Biochemist: The target is ribosomal-protein-alanine N-acetyltransferase from Ruegeria: MTPEIMADIHAAAFTQSRPWNAVEFANLMANRFNHTVGDKHSFALIQVIAGEAELITIATHPDYQRRGLARRVMTDWHTKARVLGVSRAFLDVASDNLPAISLYQAFGYTPCATRKGYYRRENCHNVDAIVMECRLSGK

The starting nanobody, numbered sequentially along its chain, is: QVQLVESGGGLVQSGDSLRLSCTASGRSFDLYDMGWYRQAPGKRRELVADIYIGLRTNYADSVKGRFTISRDNTKDTVYLQMNSLKPEDTAVYYCNAEMPHKGVEYWGKGTQVTVSS

The predicted pose of the binder on its target:
């Protein structure tokens, strides 16, 4: 997984905001707490600190959606997190993003907090974030 | 969750310099574009300068050549060096942290800068 591939996917997936470019992904990847998984069409960036992983971003190229790529990337980053000794994973998701919430629930995520007005929306009220968590540690 | 605390404001004379600091608490400072905004009485809040995670900087025309934004990711801090201050620079200065692709934004409470002639 290269910074250039991630930047291409990120720019294609996030057309209504400033996506990160290849230089920015390279800088993020130089941080020892940041980890990436994925392929040329879908990736995740996670941050692992003190046995906890935060899903920072997950993106699938719009032309390759609905092919199970997001589920595959979820599986892969959970596998990597377990290898890194992670026992808990967290993420934020917009409260109106029902497909993403359903995906995370299928991976064992449950709500643990709400951040009111967390996501800005142009021409609308801000949207609440649901903080979701999942245990990753096994015996 | 990020909390932002500004410092370094005060009352100075025209031509003086000030350095503003904004320290972030919480996680993941390295993921946020940082910025300084200001709001004078009766005016809209305006961008002064910002600095991206890739270190590219942008400045309002009114402050170019006088102000310099920088960041130190080891201290979770963004700075605004303000030189050759003018009475027109009088405002409350706010720190901003943004992750645009998620639509996430945080604001500090602001610090007052007053420039007398």
């Amino acid at each position: 997984m290269t910074p250039e591939i991630m930047a291409d996917i990120h720019a294609a997936a996030f057309t209504q905001s400033r996506p990160w470019n290849a230089v920015e992904f390279a800088n993020l990847m130089a941080n020892r707490f940041n980890h990436t998984v994925g392929d040329k069409h879908s990736f995740a960036l996670i941050q692992v600190i003190a046995g906890e992983a935060e899903l920072i971003t997950i993106a699938t190229h719009p032309d390759y959606q609905r092919r199970g790529l997001a589920r595959r990337v979820m599986t892969d980053w959970h596998t990597k997190a377990r290898v890194l000794g992670v026992s808990r994973a967290f993420l934020d998701v917009a409260s109106d993003n029902l497909p993403a919430i359903s995906l995370y629930q299928a991976f064992g995520y449950t709500p643990c907090a709400t951040r009111k007005g967390y996501y800005r929306r142009e021409n609308c009220h801000n949207v609440d974030a649901i903080v979701m968590e999942c245990r990753l540690s096994g015996k | 969750q990020v909390q932002l605390v500004e410092s370094g404001g005060g009352l100075v004379q025209s031509g003086d310099s000030l350095r503003l600091s904004c320290t972030a608490s919480g996680r993941s400072f390295d993921l946020y574009d940082m910025g300084w905004y200001r709001q004078a009485p009766g005016k809209r809040r305006e961008l002064v300068a910002d600095i991206y995670i890739g270190l590219r900087t942008n400045y309002a025309d009114s402050v170019k050549g006088r102000f310099t934004i920088s960041r130190d990711n080891t201290k979770d801090t963004v700075y605004l060096q303000m030189n050759s201050l003018k009475p027109e620079d009088t405002a409350v200065y706010y720190c901003n942290a943004e992750m645009p692709h998620k639509g996430v934004e945080y604001w500090g409470k602001g610090t007052q800068v007053t420039v007398s002639s």

Structural biologist: All structures and effects of edits here are computed predictions, not measurements.

Biochemist: What does L31F do in the binder's CDR1?

Structural biologist: L31 touches only the target's I56. With phenylalanine, the modelled interaction gets stronger, and the edit stays. The ring also reaches target W20, L28, N34, L45 and Q47, probably filling a largely hydrophobic pocket better than leucine.

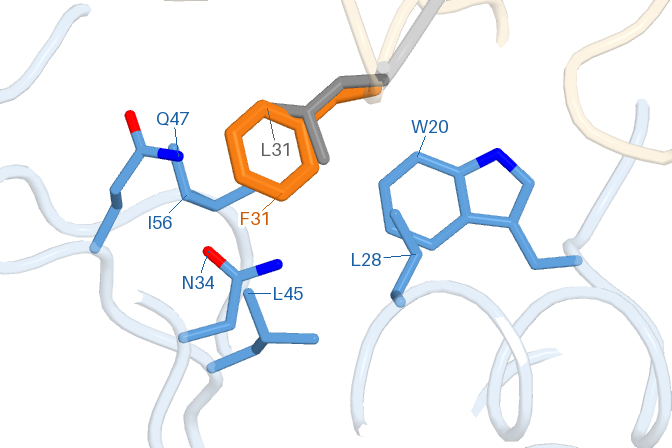
L31F, with the old side chain gray, the new one orange, and target W20, L28, N34, L45, Q47 and I56 blue. In every panel, a dashed line is a polar contact in that particular model; the discussion ignores those that don't recur across predictions.

Biochemist: And S28P, in the same loop?

Structural biologist: S28 only grazes target Q47. Proline is predicted to impair binding, so serine remains. P28 brushes target Q47 and I49, while binder H101 loses its hydrogen bond to target H10. Proline's rigid backbone may suit this loop poorly.

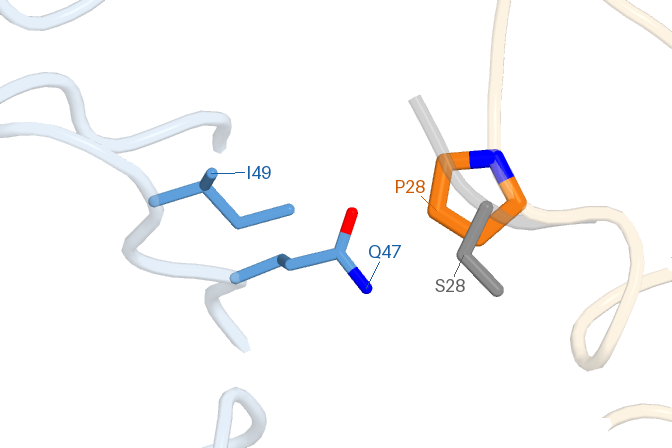
S28P beside target Q47 and I49.

Biochemist: What about D30F+F31L?

Structural biologist: D30 hydrogen-bonds to target N31, and F31 occupies the pocket. The modelled interaction is weaker than in the best design so far, and both edits are dropped. F30 lies against target L28, N31 and N34, but L31 reaches only I56. Packing next door apparently cannot make up for an underfilled pocket.

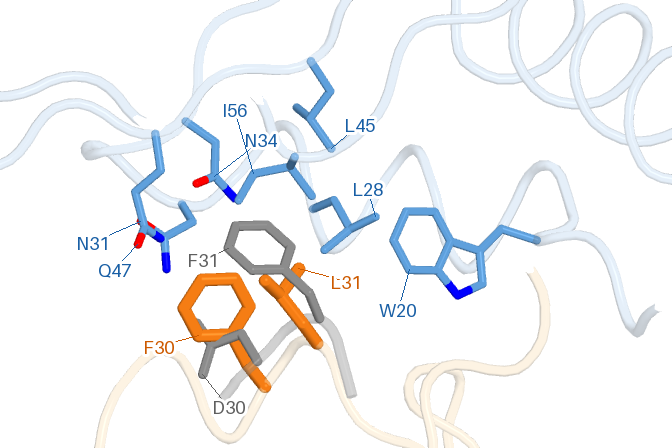
D30F+F31L among target W20, L28, N31, N34 and I56.

Biochemist: How does P100S+H101W fare in CDR3?

Structural biologist: P100 rests on target R18; H101 contacts target H10, F14 and W20, with hydrogen bonds to H10 and T57. The pair is predicted to improve binding and carries forward. W101 packs against H10, F14, W20 and T57, and both new residues hydrogen-bond to R18's backbone. Binder K102 trades a hydrogen bond to target I56 for a salt bridge with target D92. The larger ring and backbone bonds plausibly help, but neither edit is isolated.

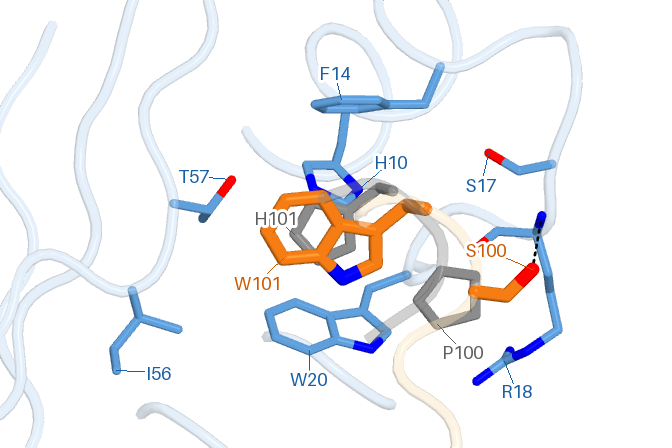
P100S+H101W with target H10, F14, R18, W20 and T57.

Biochemist: What happens with V104Y?

Structural biologist: V104, also in CDR3, sits against target Y118 and Y119. The modelled interaction weakens, so valine stays. Tyrosine instead contacts and hydrogen-bonds to target D92, and binder W101 loses its backbone bond to target R18. The ring may be too bulky for valine's place.

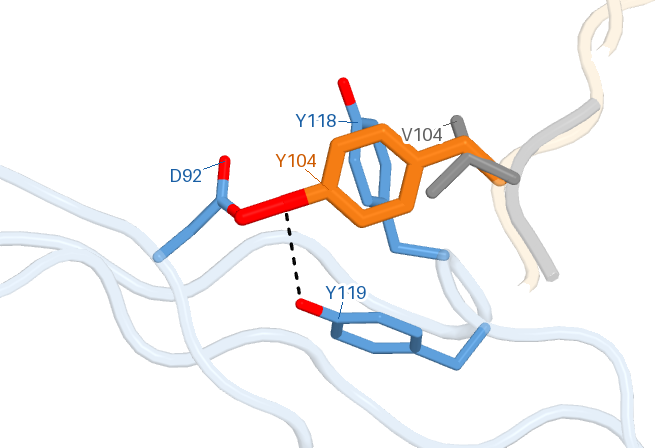
V104Y near target D92, Y118 and Y119.

Biochemist: And G54H+G103E?

Structural biologist: Both glycines make backbone hydrogen bonds, G54 in CDR2 to target E24 and G103 in CDR3 to target R120. This candidate is predicted to impair binding severely and is discarded. It cannot be placed reliably, so its contacts offer no explanation. Either site might need glycine's small size or flexibility.

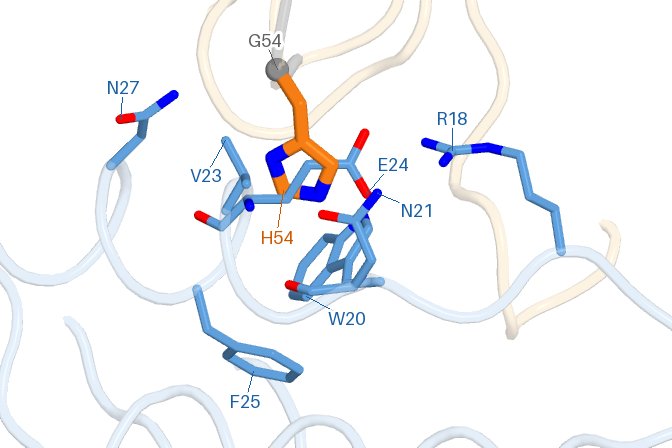
G54H, laid onto the earlier design's pose, near target W20, V23, E24 and N27.

Biochemist: What does D30Q do?

Structural biologist: In the best design so far, D30 only skims target L28 and N31. Glutamine strengthens the modelled interaction and is kept. It packs against L28 and hydrogen-bonds to target N31 and N34, probably because its amide reaches farther and can both donate and accept hydrogen bonds.

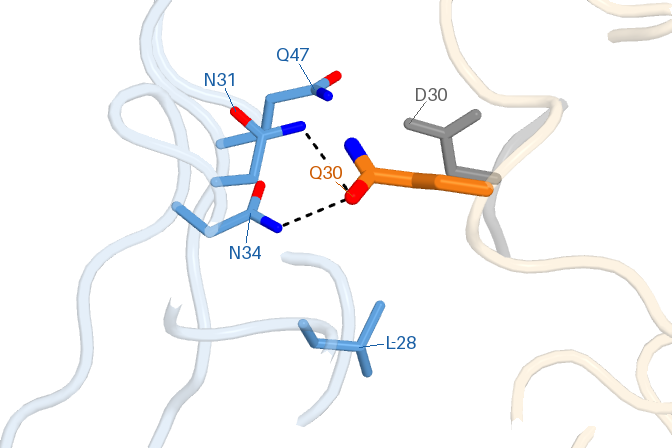
D30Q beside target L28, N31, N34 and Q47.

Biochemist: How about W101F+V104F?

Structural biologist: W101 contacts target H10, F14, W20, T57 and the R18 backbone; V104 touches target Y118 and Y119. The modelled interaction gets weaker, and neither edit survives. F101 keeps the packing partners but loses the backbone bond, while F104 exchanges Y118 for target D92. Either change could be responsible.

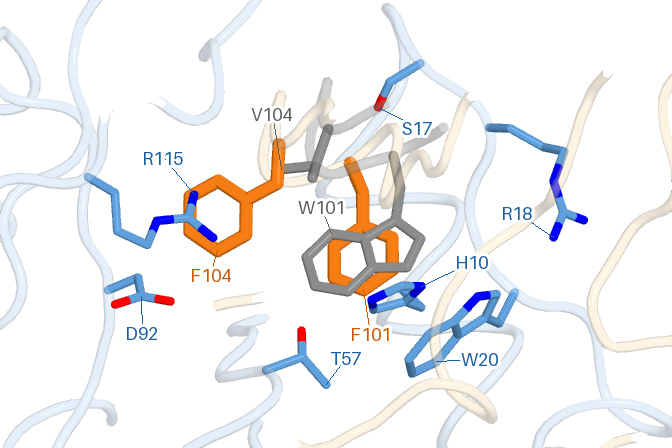
W101F+V104F with target H10, R18, W20, T57 and D92.

Biochemist: And I53V, in CDR2?

Structural biologist: I53 lies against target W20, E24 and L28. Predicted binding is about the same, so the best design so far stands. Valine keeps E24 and L28, suggesting that this position's contact with W20 is dispensable.

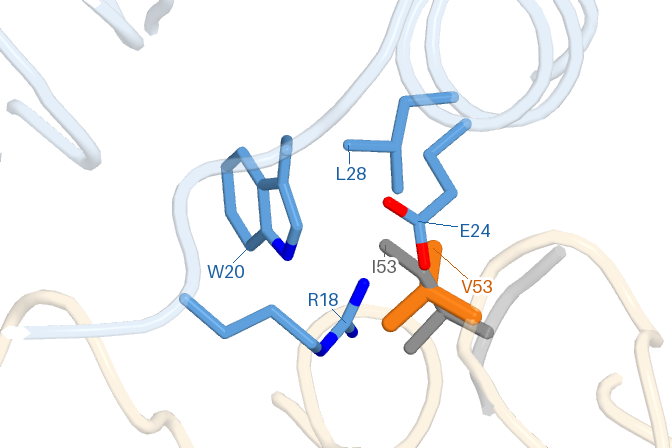
I53V near target W20, E24 and L28.

Biochemist: What about I53V+Y106H?

Structural biologist: I53 has those same three partners, and Y106 in CDR3 hardly reaches target Y118. Together the edits are predicted to improve binding, and both are adopted. V53 again loses W20, and H106 only grazes Y118. Since I53V alone is neutral, the gain presumably comes from Y106H or the combination, though the contacts don't explain it.

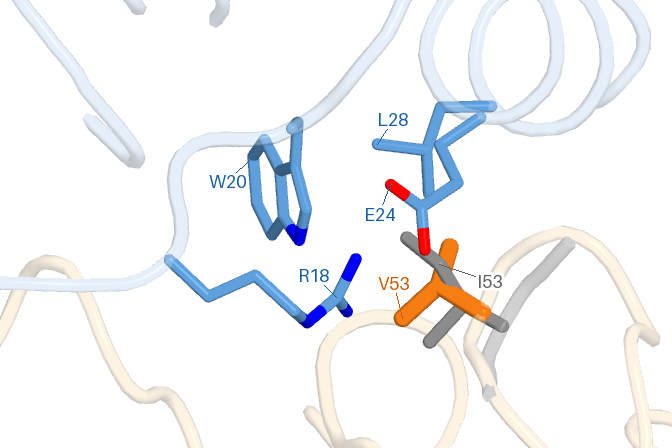
I53V with target R18, W20, E24 and L28.

Biochemist: What comes of Q30R?

Structural biologist: Q30 touches target L28 and hydrogen-bonds to target N31 and N34. Arginine weakens the modelled interaction, so glutamine remains. R30 merely rests against N31, without either bond; the long, charged side chain seems a poorer match for those asparagines.

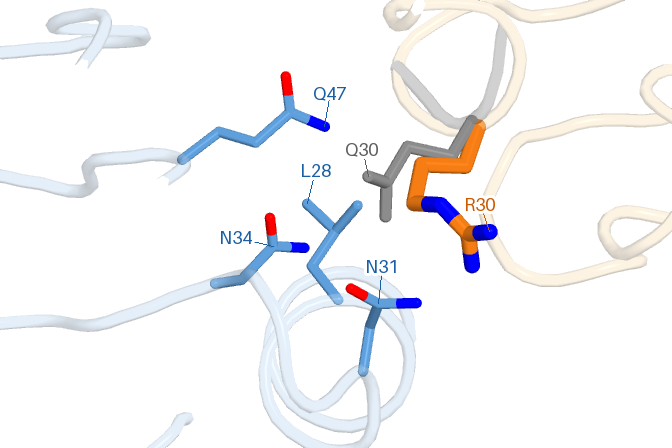
Q30R beside target L28, N31 and N34.

Biochemist: And R27V+W101E?

Structural biologist: R27 in CDR1 forms a salt bridge with target E52, touches I49 and bonds through its backbone to Q47. W101 sits among the target's aromatic H10, F14 and W20. The modelled interaction gets much weaker, and the candidate is dropped. V27 has no stable contact. E101 hydrogen-bonds to target H10 and T57 and touches F14, but loses W20 and R18. Losing the salt bridge and the aromatic packing may both matter.

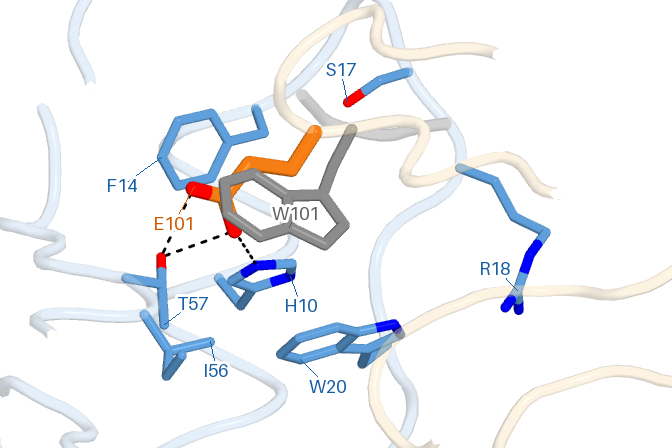
W101E among target H10, F14, R18, W20 and T57.

Biochemist: What does Y52F do in CDR2?

Structural biologist: Y52 leans on target R18. The modelled interaction is essentially unchanged, and tyrosine stays. Phenylalanine makes the same contact, so the hydroxyl appears to add little.

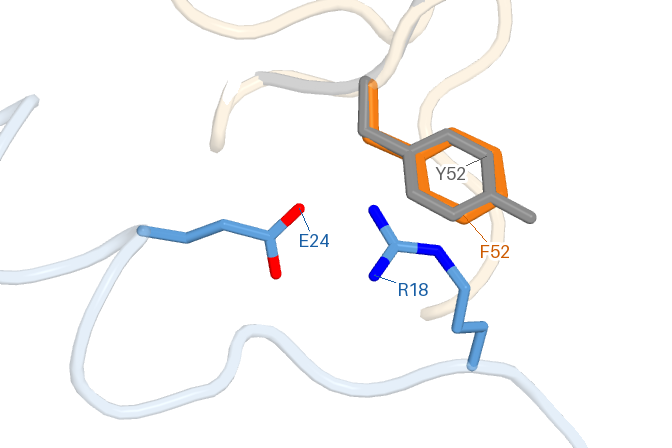
Y52F beside target R18 and E24.

Biochemist: How does F31M+V53F fare?

Structural biologist: F31 contacts target W20, L28, N34, Q47 and I56; V53 touches target E24 and L28. The pair is predicted to impair binding greatly and is set aside. No reliable pose emerges, so any reason is tentative: methionine may fill the pocket poorly, or F53 may crowd the target helix.

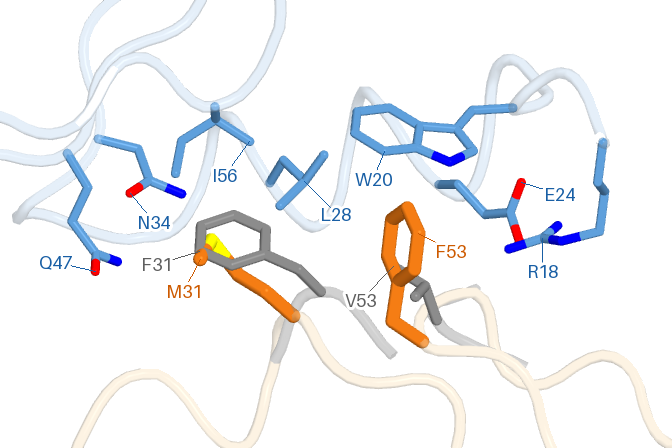
F31M+V53F with target W20, E24, L28, N34, Q47 and I56.

Biochemist: And Y32G+K102Q?

Structural biologist: Y32 in CDR1 brushes target Y118, while K102 pairs with target D92 and lies against Y119. The modelled interaction becomes far weaker, so neither edit is kept. The pose is too uncertain to read contacts from. Glutamine lacks the charge for a salt bridge, and glycine could loosen CDR1.

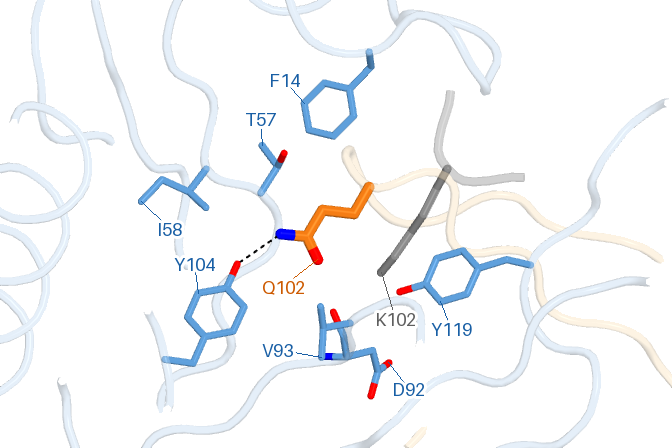
K102Q near target F14, T57, D92 and Y119.

Biochemist: What about R27K+F31L?

Structural biologist: R27 engages target Q47, I49 and E52, and F31 fills its pocket. These edits are predicted to impair binding sharply and are rejected. K27 scarcely reaches E52; L31 keeps target W20, L28 and I56 but loses N34 and Q47. Binder Q30 and K102 also lose their bonds to target N34 and D92, respectively. Preserving charge and hydrophobicity is apparently not enough when the shapes change.

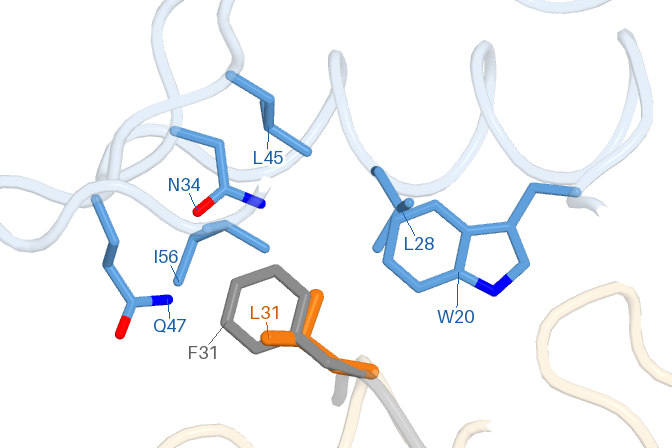
F31L among target W20, L28, N34, Q47 and I56.

Biochemist: And F31L+W101Y?

Structural biologist: F31 and W101 both touch target W20, from the pocket and the aromatic cluster respectively. The modelled interaction gets much weaker, so both remain. Y101 keeps tryptophan's partners and adds hydrogen bonds to target S17 and I56. However, L31 again loses target N34 and Q47, and the same bonds from binder Q30 and K102 disappear. The new hydrogen bonds seem not to compensate, though the two edits' shares are unclear.

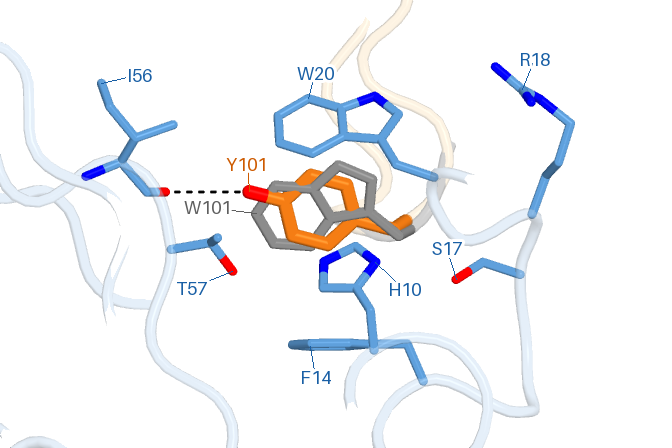
W101Y with target H10, F14, S17, R18, W20, I56 and T57.

Biochemist: Which design is best overall?

Structural biologist: The one carrying D30Q+L31F+I53V+P100S+H101W+Y106H, with a confidently modelled interface and far stronger predicted binding than the start: QVQLVESGGGLVQSGDSLRLSCTASGRSFQFYDMGWYRQAPGKRRELVADIYVGLRTNYADSVKGRFTISRDNTKDTVYLQMNSLKPEDTAVYYCNAEMSWKGVEHWGKGTQVTVSS

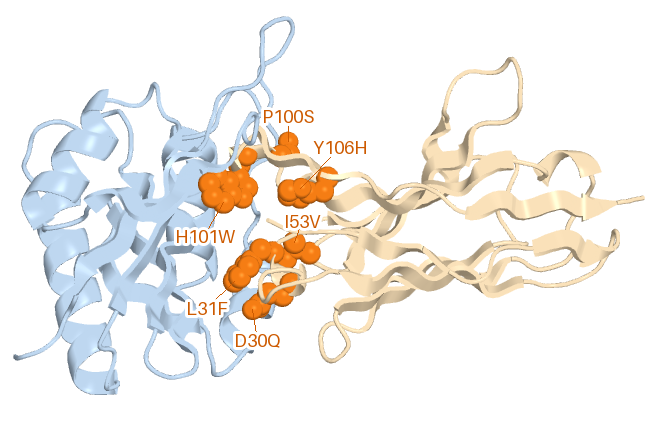
The final complex, with the target pale blue, the binder pale orange and side chains that differ from the start as orange spheres.

Biochemist: So what does this target want from a binder?

Structural biologist: The predictions favor two aromatic anchors around target W20: phenylalanine at binder position 31 and tryptophan at 101, although 101 only ever changes alongside another position. They also favor glutamine at 30 for the target's asparagines, and compact valine at 104 against its tyrosines. In the best model, binder S100 bonds to the target's R18 backbone, and binder R27, D33, K102 and E105 form salt bridges with target E52, R18, D92 and R120, respectively.

Binder positions 52, 53 and 106 accept modest changes. The predictions argue against proline at 28, arginine at 30, leucine at 31 and bulky rings at 104. On the evidence of paired edits only, they also discourage replacing the binder's R27, K102 or glycines at 54 and 103.